The target is a cupin domain-containing protein from Ruegeria haliotis, possibly a single domain of it: MKQPQKLNPNGPAGALESITVVDPATVTDGKAVETGASYMGDDGDSLLVGIWDCTPYAEVFMAEAEGYPADEFCQVLQGSVTLTAADGTAQTFSAGDSYVLNKGWCGEFRVNEPFRKYYVMAA

Its site is made mostly of loops, with a short helix and parts of strands, and mixes acidic side chains with hydrophobic ones.

The starting binder is a nanobody: QVQLVESGGGLVQAGGSLRLACIASGRTVSTLTVAWFRQAPGKEREFVAAIRRGGGDTYYGESVKGRFTISRDNAKNTVYLQMNRLKPEDTAVYFCAAVPGPGRHIRFSPLYKFWGQGTQVTVSS

Predicted starting complex, target first:
């Protein structure tokens, strides 16, 4: 039986681990140096819940490659990200903002500055 | 549209080796992120290894790192799992899974769209 877990913005025990979430084949600019932690996402879990921290970079999700792979809720803890849809419509989300990104979405995900978020992902 | 068929499972003595194959059809395997998961009786399914689409970066679960190697043969449309220095704890049904497109959070099994039927690996002491 799992117990409730508090999410800490600095990670479990105040630390984040080096991780590789970003698919290098989608990267168009910069280098994604990533750290994070998982709070939920073991086998049998319906959701992946965690924290993701990354340096500035950009990546593109294309229709030919199925677009964004899952439905995701994000709460921005630090920095900002700009999502630019395929039609050119852009929105920037900064610390304190929350957003959703749906499976199949096509466009650019651009991390403007050192960025951190909580995320909840469902496939 | 994508079908995955595993083979190469069987009975092996501890310390031995096996090579599993995941043969893909319906889509070129280089466009897929492919992973192996395993499930032992009474246990949760466990991430074993993955290879990303395109350039083929590889990732391993902690319990198998250094012993298992995942690879891809585009000519045969097949992903392999080379399992060395097998232990009784490696006994499980091994499943091949795949997803087209960006392979984010590759350890999270619900993100994989296509699954094989599994192949039994049994490691005797």
């Amino acid at each position: 039986m799992k117990q409730p877990q508090k999410l800490n913005p600095n990670g479990p025990a105040g630390a984040l681990e080096s991780i590789t979430v970003v698919d290098p084949a989608t990267v168009t600019d910069g280098k994604a140096v990533e750290t994070g932690a998982s709070y939920m996402g073991d086998d049998g879990d319906s959701l992946l819940v965690g924290i993701w921290d990354c340096t500035p970079y950009a990546e593109v999700f294309m229709a030919e490659a199925e677009g964004y792979p899952a439905d995701e809720f994000c709460q921005v803890l630090q920095g900002s990200v700009t999502l630019t849809a395929a039609d050119g419509t852009a929105q920037t989300f900064s610390a304190g903002d929350s957003y959703v990104l749906n499976k199949g979405w096509c466009g650019e995900f651009r991390v403007n500055e050192p960025f951190r978020k909580y995320y909840v992902m469902a496939a | 549209q994508v079908q995955l068929v595993e083979s190469g499972g069987g009975l092996v003595q501890a310390g031995g080796s096996l090579r599993l194959a995941c043969i893909a059809s319906g889509r070129t395997v280089s466009t897929l992120t492919v992973a192996w998961f395993r499930q032992a009786p009474g246990k949760e399914r466990e991430f074993v290894a993955a290879i990303r689409r395109g350039g083929g970066d590889t990732y391993y679960g902690e319990s198998v790192k250094g012993r298992f190697t995942i690879s891809r043969d585009n000519a045969k449309n097949t992903v392999y799992l080379q399992m060395n220095r097998l232990k009784p704890e490696d006994t499980a049904v091994y499943f091949c899974a795949a997803v087209p497109g960006p392979g984010r959070h590759i350890r999270f099994s619900p993100l994989y769209k296509f699954w094989g039927q599994g192949t039994q690996v049994t490691v005797s002491s």

All structures and effects on binding here are a model's presumably reasonable predictions, not measurements. Numbering runs sequentially along each chain, without an antibody scheme. Mutations are in the binder, and the residues they contact are the target's. Each mutant is compared with its parent, the best design so far.

## Mutant 1

Phe108, in CDR3, rests against target Gly41, Ser46, Leu47 and Leu48, while Ser109 has no stable contact. What verdict describes the predicted binding consequence of Phe108Met/Ser109Ala?

Decline. The drop is large, and no reliable pose emerges. Flexible methionine may replace the ring poorly, though Ser109Ala could contribute.

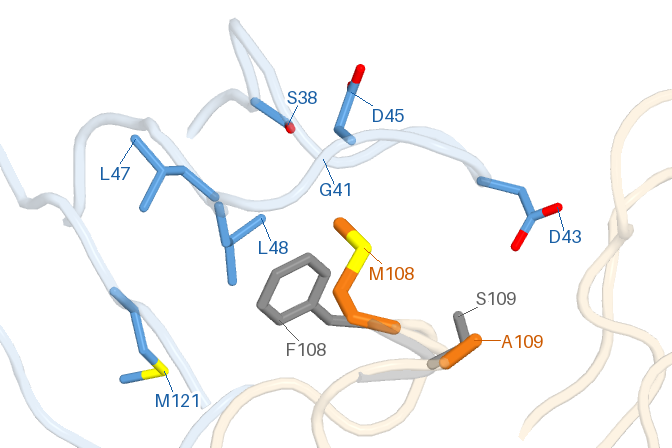
Phe108Met/Ser109Ala laid onto the parent's pose, with old side chains gray, new ones orange and target residues, including Leu47 and Leu48, blue. The close-ups each come from a single predicted structure, whose polar contacts are dashed; the text goes by what most predictions agree on, which may be fewer bonds.

## Mutant 2

Arg104, in CDR3, lies against target Val21, Phe61, Tyr68 and Pro69 and forms a salt bridge with Glu59. Is predicted binding tighter or looser after Arg104Tyr?

Much looser. The binder cannot be placed with confidence, plausibly because tyrosine lacks the positive charge that complements Glu59.

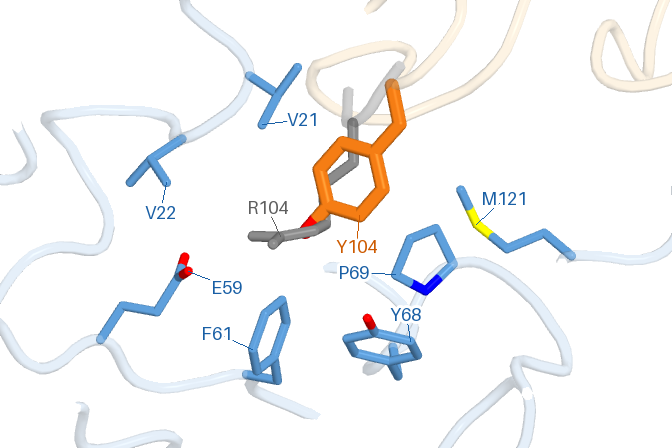
Arg104Tyr among target Glu59, Phe61 and Tyr68.

## Mutant 3

Arg52, in CDR2, hydrogen-bonds to the backbone of target Thr20 and Val21 and touches Pro24. Does Arg52Thr/Ser109Phe compromise recognition?

Yes, predicted recognition suffers badly, and the pose is uncertain. Threonine is probably too short for those bonds, but the added bulk at binder position 109 may also matter.

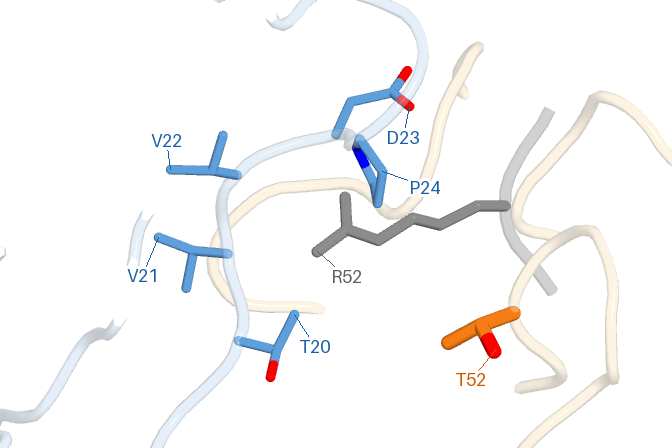
Arg52Thr beside target Thr20, Val21 and Pro24.

## Mutant 4

The backbone of Gly103, next to Arg104 in CDR3, hydrogen-bonds to target Asp23. Which bin fits Arg52Phe/Gly103Leu/Arg104Glu: stronger binder, weaker binder or no change?

A far weaker binder, as modelled. Leu103 keeps the bond, while Phe52 touches target Asp23 and Pro24 without arginine's hydrogen bonds. Glu104 sits near target Glu59, so charge repulsion is a likely contributor.

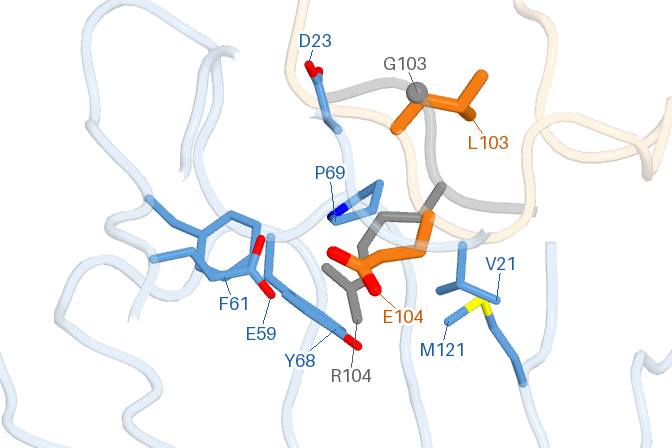
Arg104Glu and Gly103Leu with target Asp23, Glu59 and Tyr68.

## Mutant 5

His105, in CDR3, nestles among target Val21, Leu48, Tyr119 and Met121. How would you describe the impact of His105Ala on binding?

Strongly negative, by prediction. No dependable pose remains, suggesting that alanine is too small to fill this largely hydrophobic patch.

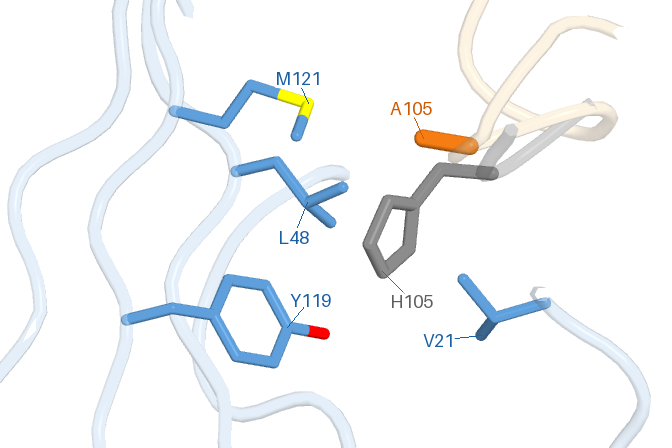
His105Ala laid onto the parent's pose, with target Val21, Leu48, Tyr119 and Met121.

## Mutant 6

Tyr59, in CDR2, touches target Thr20, and binder Phe108 covers target Leu47 and Leu48. What is expected for binding after Tyr59Phe/Phe108Thr/Ser109Arg?

Decline. It is steep, and the placement is unresolved. Small, polar threonine may suit the leucines poorly, although the three effects cannot be separated.

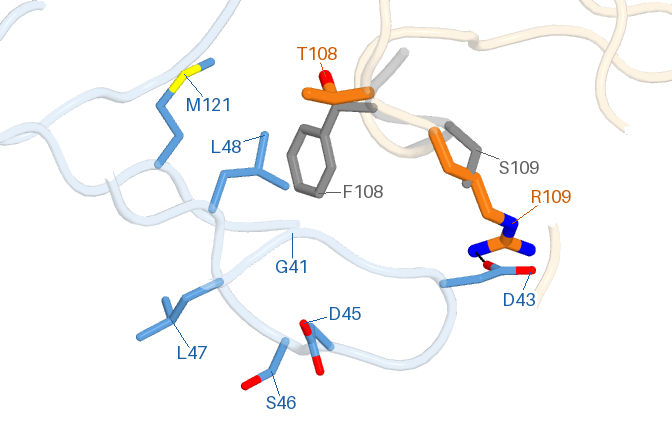
Phe108Thr and Ser109Arg near target Ser46, Leu47 and Leu48.

## Mutant 7

In CDR3, Gly103 bonds to target Asp23, and Ile106 has no lasting contact. Tighter or looser after Gly103Ala/Ile106Val?

Tighter, the model predicts, and this becomes the parent. Ala103 keeps the backbone bond, and Val106 stays unengaged. Binder Arg104 gains a hydrogen bond to target Tyr68 but nears like-charged Lys117, while binder Leu111 leaves target Met121 and Ala123. Alanine may stiffen the loop, but neither mutation can be credited alone.

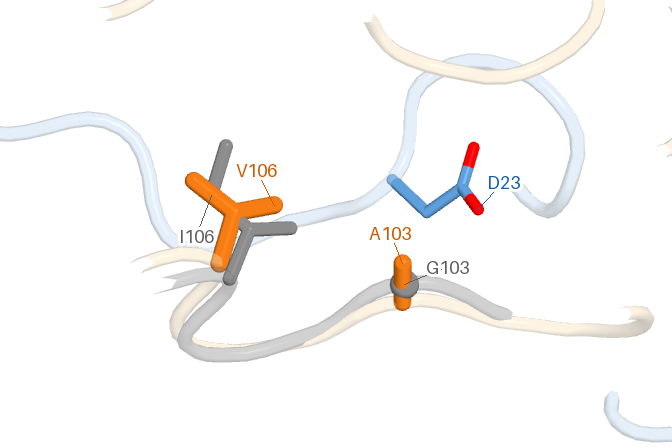
Gly103Ala/Ile106Val with target Asp23.

## Mutant 8

Asp57, in CDR2, grazes target Pro24. In CDR3, Pro110 brushes target Asp45, Ser46 and Ala123, and binder Phe108 now reaches Ala123 too. Does Asp57Ser/Phe108Pro/Pro110Leu compromise recognition?

Yes, severely in the model. The pose shifts, and none of the new residues holds a contact. Losing the aromatic ring and moving a proline could both disturb the loop.

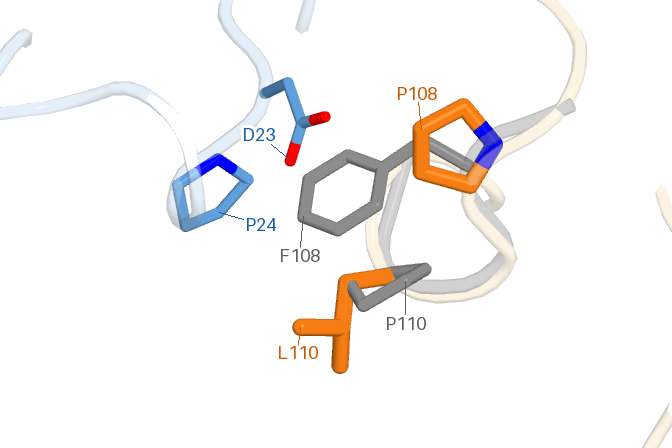
Phe108Pro and Pro110Leu, with the parent laid onto the new pose and target Asp23 and Pro24 drawn.

## Mutant 9

Binder Arg104 pairs with target Glu59, while binder Phe108 and Pro110 lie by target Ser46. Is Arg104Lys/Phe108Val/Pro110Asp a stronger binder, a weaker one or unchanged?

Much weaker, by prediction, with no trustworthy pose. Keeping the positive charge is not enough here. Lysine's shorter reach, valine's smaller surface or aspartate's charge near target Asp45 could each be responsible.

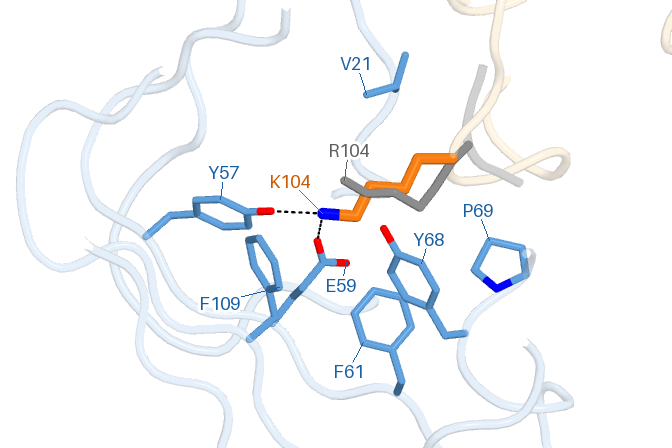
Arg104Lys among target Glu59, Phe61 and Tyr68.

## Mutant 10

Binder Arg52 and Ala103 hold the target stretch from Thr20 to Pro24, and binder Pro110 skims target Asp45. What impact would you expect from Arg52Lys/Ala103Gly/Pro110Asp?

The computed impact is very negative, and the complex is poorly defined. Lysine may miss arginine's hydrogen bonds, glycine may loosen the loop, and aspartate may repel Asp45.

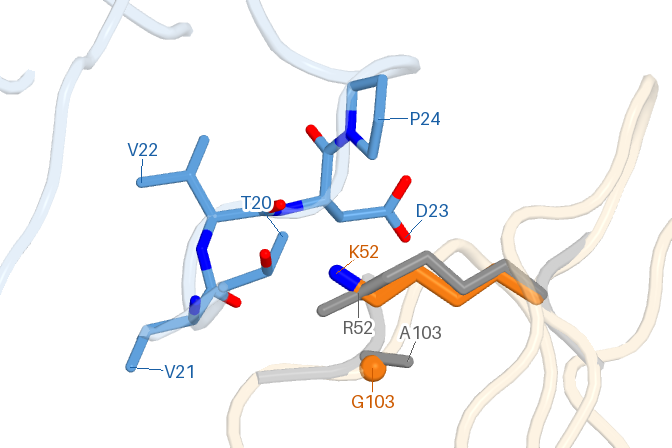
Arg52Lys and Ala103Gly laid onto the parent's pose, beside target Thr20, Val21 and Asp23.

## Mutant 11

Gly54, in CDR2, makes no consistent contact. Which verdict sums up the predicted effect of Gly54Tyr on binding?

Improvement. Tyr54 leans on target Ala25 in the short helix, and binder Arg52 gains a salt bridge with target Asp23. The ring probably covers surface that glycine cannot reach. This mutant is the new parent.

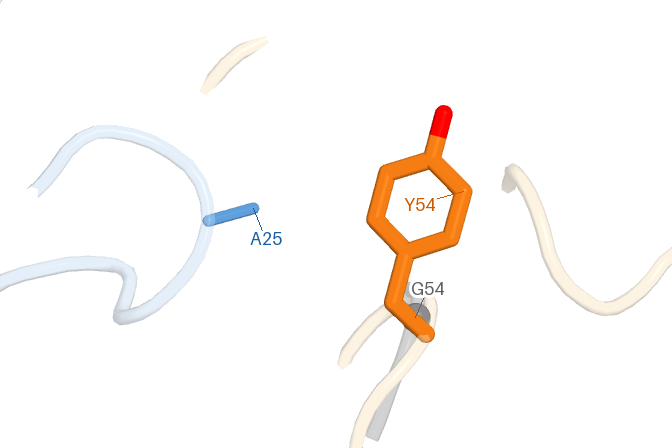
Gly54Tyr beside target Ala25.

## Mutant 12

In this parent, Gly55 in CDR2 and Val99 and Pro100 in CDR3 all lack stable contacts. Does Gly55Asp/Val99Ile/Pro100Ala make binding tighter or looser?

Tighter, as computed, and all three are carried forward. Asp55 grazes target Pro24, and binder Leu111 regains target Ala123. However, binder Arg52 loses its bonds to the target backbone and its packing against Asp23. The contacts do not readily explain the gain.

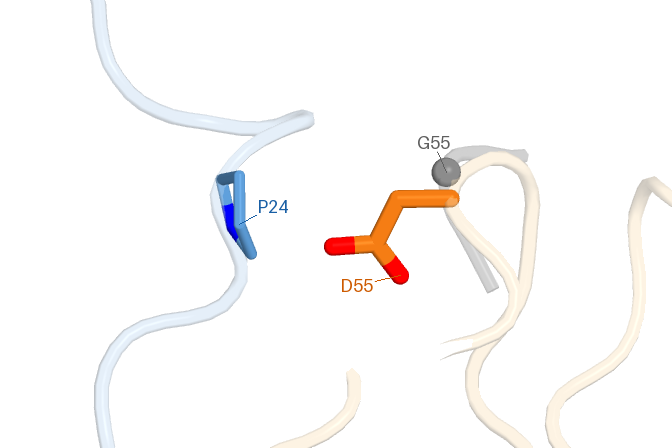
Gly55Asp beside target Pro24.

## Mutant 13

Binder Phe108 still covers target Gly41, Ser46, Leu47 and Leu48. Does Phe108Gly compromise recognition?

Yes, predicted recognition falls sharply, leaving no convincing pose. This lone mutation shows that the position matters in itself, probably because glycine removes hydrophobic packing and adds flexibility.

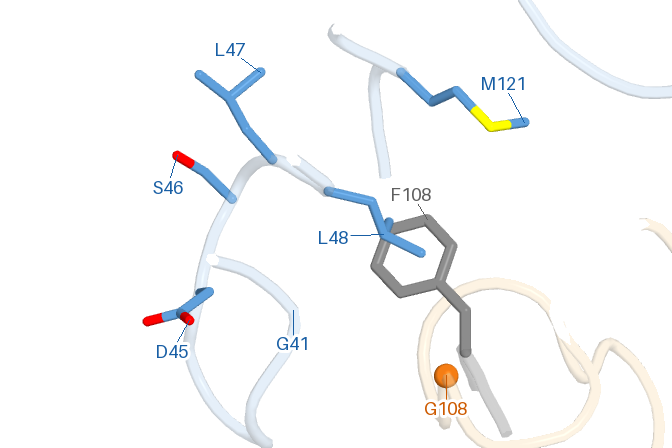
Phe108Gly with target Gly41, Ser46, Leu47 and Leu48.

## Mutant 14

In CDR3, Ala103 bonds to target Asp23, Phe108 covers the target leucines, and Pro110 brushes target Asp45 and Ala123. Where does Ala103His/Phe108Asn/Pro110Arg belong: stronger, weaker or no change?

Far weaker in predicted binding. In a different pose, Asn108 hydrogen-bonds to the backbone of target Gly41, Asp42 and Asp45, Arg110 meets target Ser46 and Ala123, and His103 only grazes target Val21. These contacts apparently cannot replace the ring and the Asp23 bond.

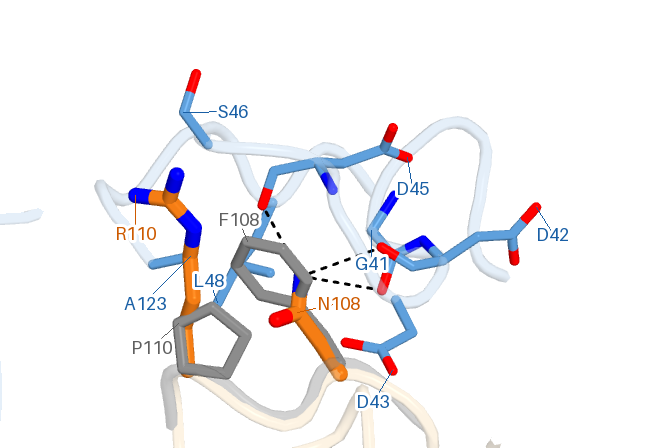
Phe108Asn and Pro110Arg near target Gly41, Asp45 and Ala123, with the parent laid onto the new pose.

## Mutant 15

Arg53, in CDR2, forms a salt bridge with target Asp23. How would you rate the impact of Arg53Ser on binding?

Strongly negative, the model suggests. Ser53 holds no contact, and the pose shifts. Binder Arg27 and Tyr54 engage Asp23 instead, while framework Glu44 leaves target Asp43 and Gly44. The original bridge seems to help orient the binder.

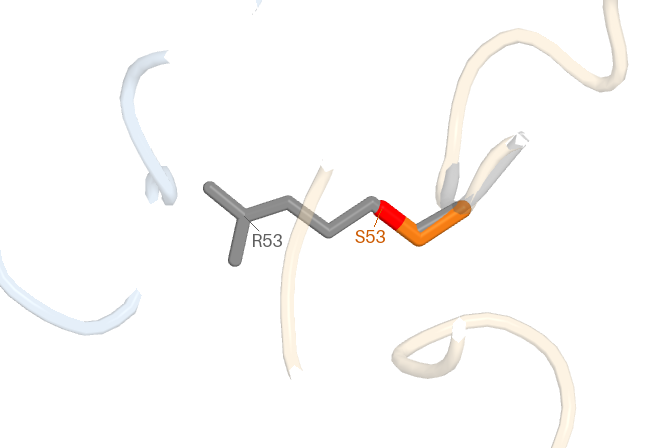
Arg53Ser, with the parent laid onto the new pose.

## Mutant 16

Binder Arg53, Tyr54 and Phe108 meet target Asp23, Ala25 and the leucine patch, respectively. What verdict captures the expected binding consequence of Arg53Ser/Tyr54Phe/Phe108Leu?

Decline. The loss is large, and no clear pose forms. Arg53Ser could account for it alone, so this says little about the two milder substitutions.

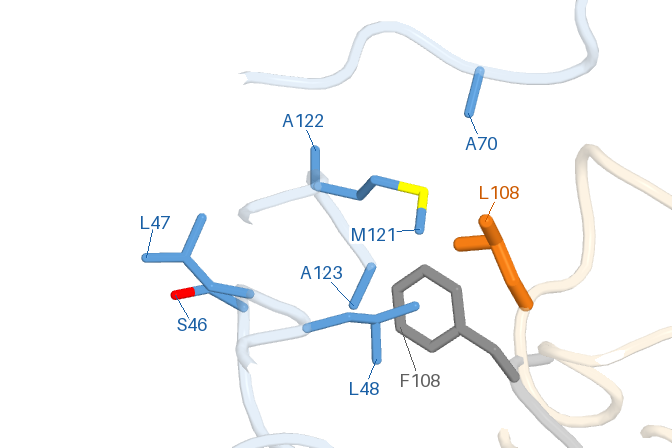
Phe108Leu near target Leu47, Leu48 and Met121.

## Mutant 17

Binder Tyr54 touches target Ala25, Arg104 pairs with target Glu59, and Phe108 rests on the target leucines. Tighter or looser after Tyr54Arg/Arg104Ile/Phe108Ile?

Much looser, by prediction. The binder sits differently, with Arg54 unengaged, Ile104 against target Leu48, Pro69, Ala70, Met121 and Ala123, and Ile108 against target Thr20, Val21 and Asp23. Hydrophobic bulk seems a poor substitute for the salt bridge and the rings.

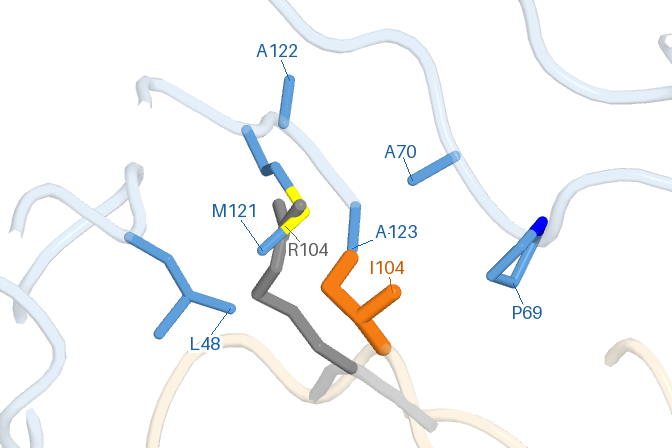
Arg104Ile near target Leu48, Pro69 and Met121, with the parent laid onto the new pose.

## What the predictions favor

The best design is mutant 12, which carries Gly54Tyr/Gly55Asp/Val99Ile/Pro100Ala/Gly103Ala/Ile106Val. Its interface is confidently modelled, and it is predicted to bind far better than the start.

Its sequence is: QVQLVESGGGLVQAGGSLRLACIASGRTVSTLTVAWFRQAPGKEREFVAAIRRYDGDTYYGESVKGRFTISRDNAKNTVYLQMNRLKPEDTAVYFCAAIAGPARHVRFSPLYKFWGQGTQVTVSS

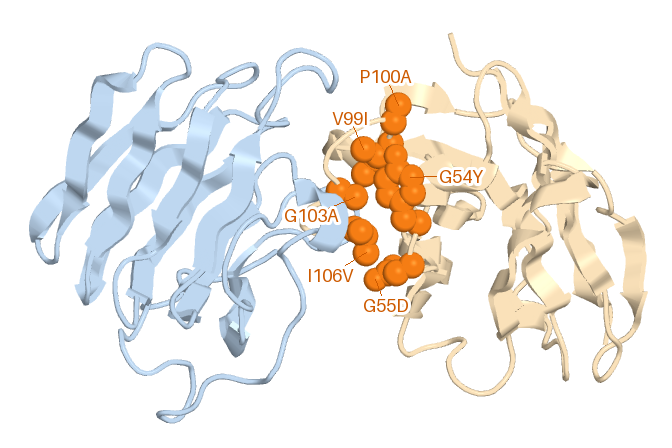
The final complex, with the target pale blue, the binder pale orange and side chains that differ from the start as orange spheres.

The predictions favor arginines at binder positions 53 and 104, facing target Asp23 and Glu59. They also favor rings on the hydrophobic surface, with His105 against target Val21, Leu48, Tyr119 and Met121, and Phe108 against target Leu47 and Leu48. Tyr54 usefully extends the interface to target Ala25. Binder Ala103 and the other retained mutations are supported only in groups, and binder Arg52 is never tested alone.

The changes to avoid are removing either anchoring positive charge or stripping the rings from binder positions 105 and 108. An acidic side chain beside target Glu59 probably belongs with them.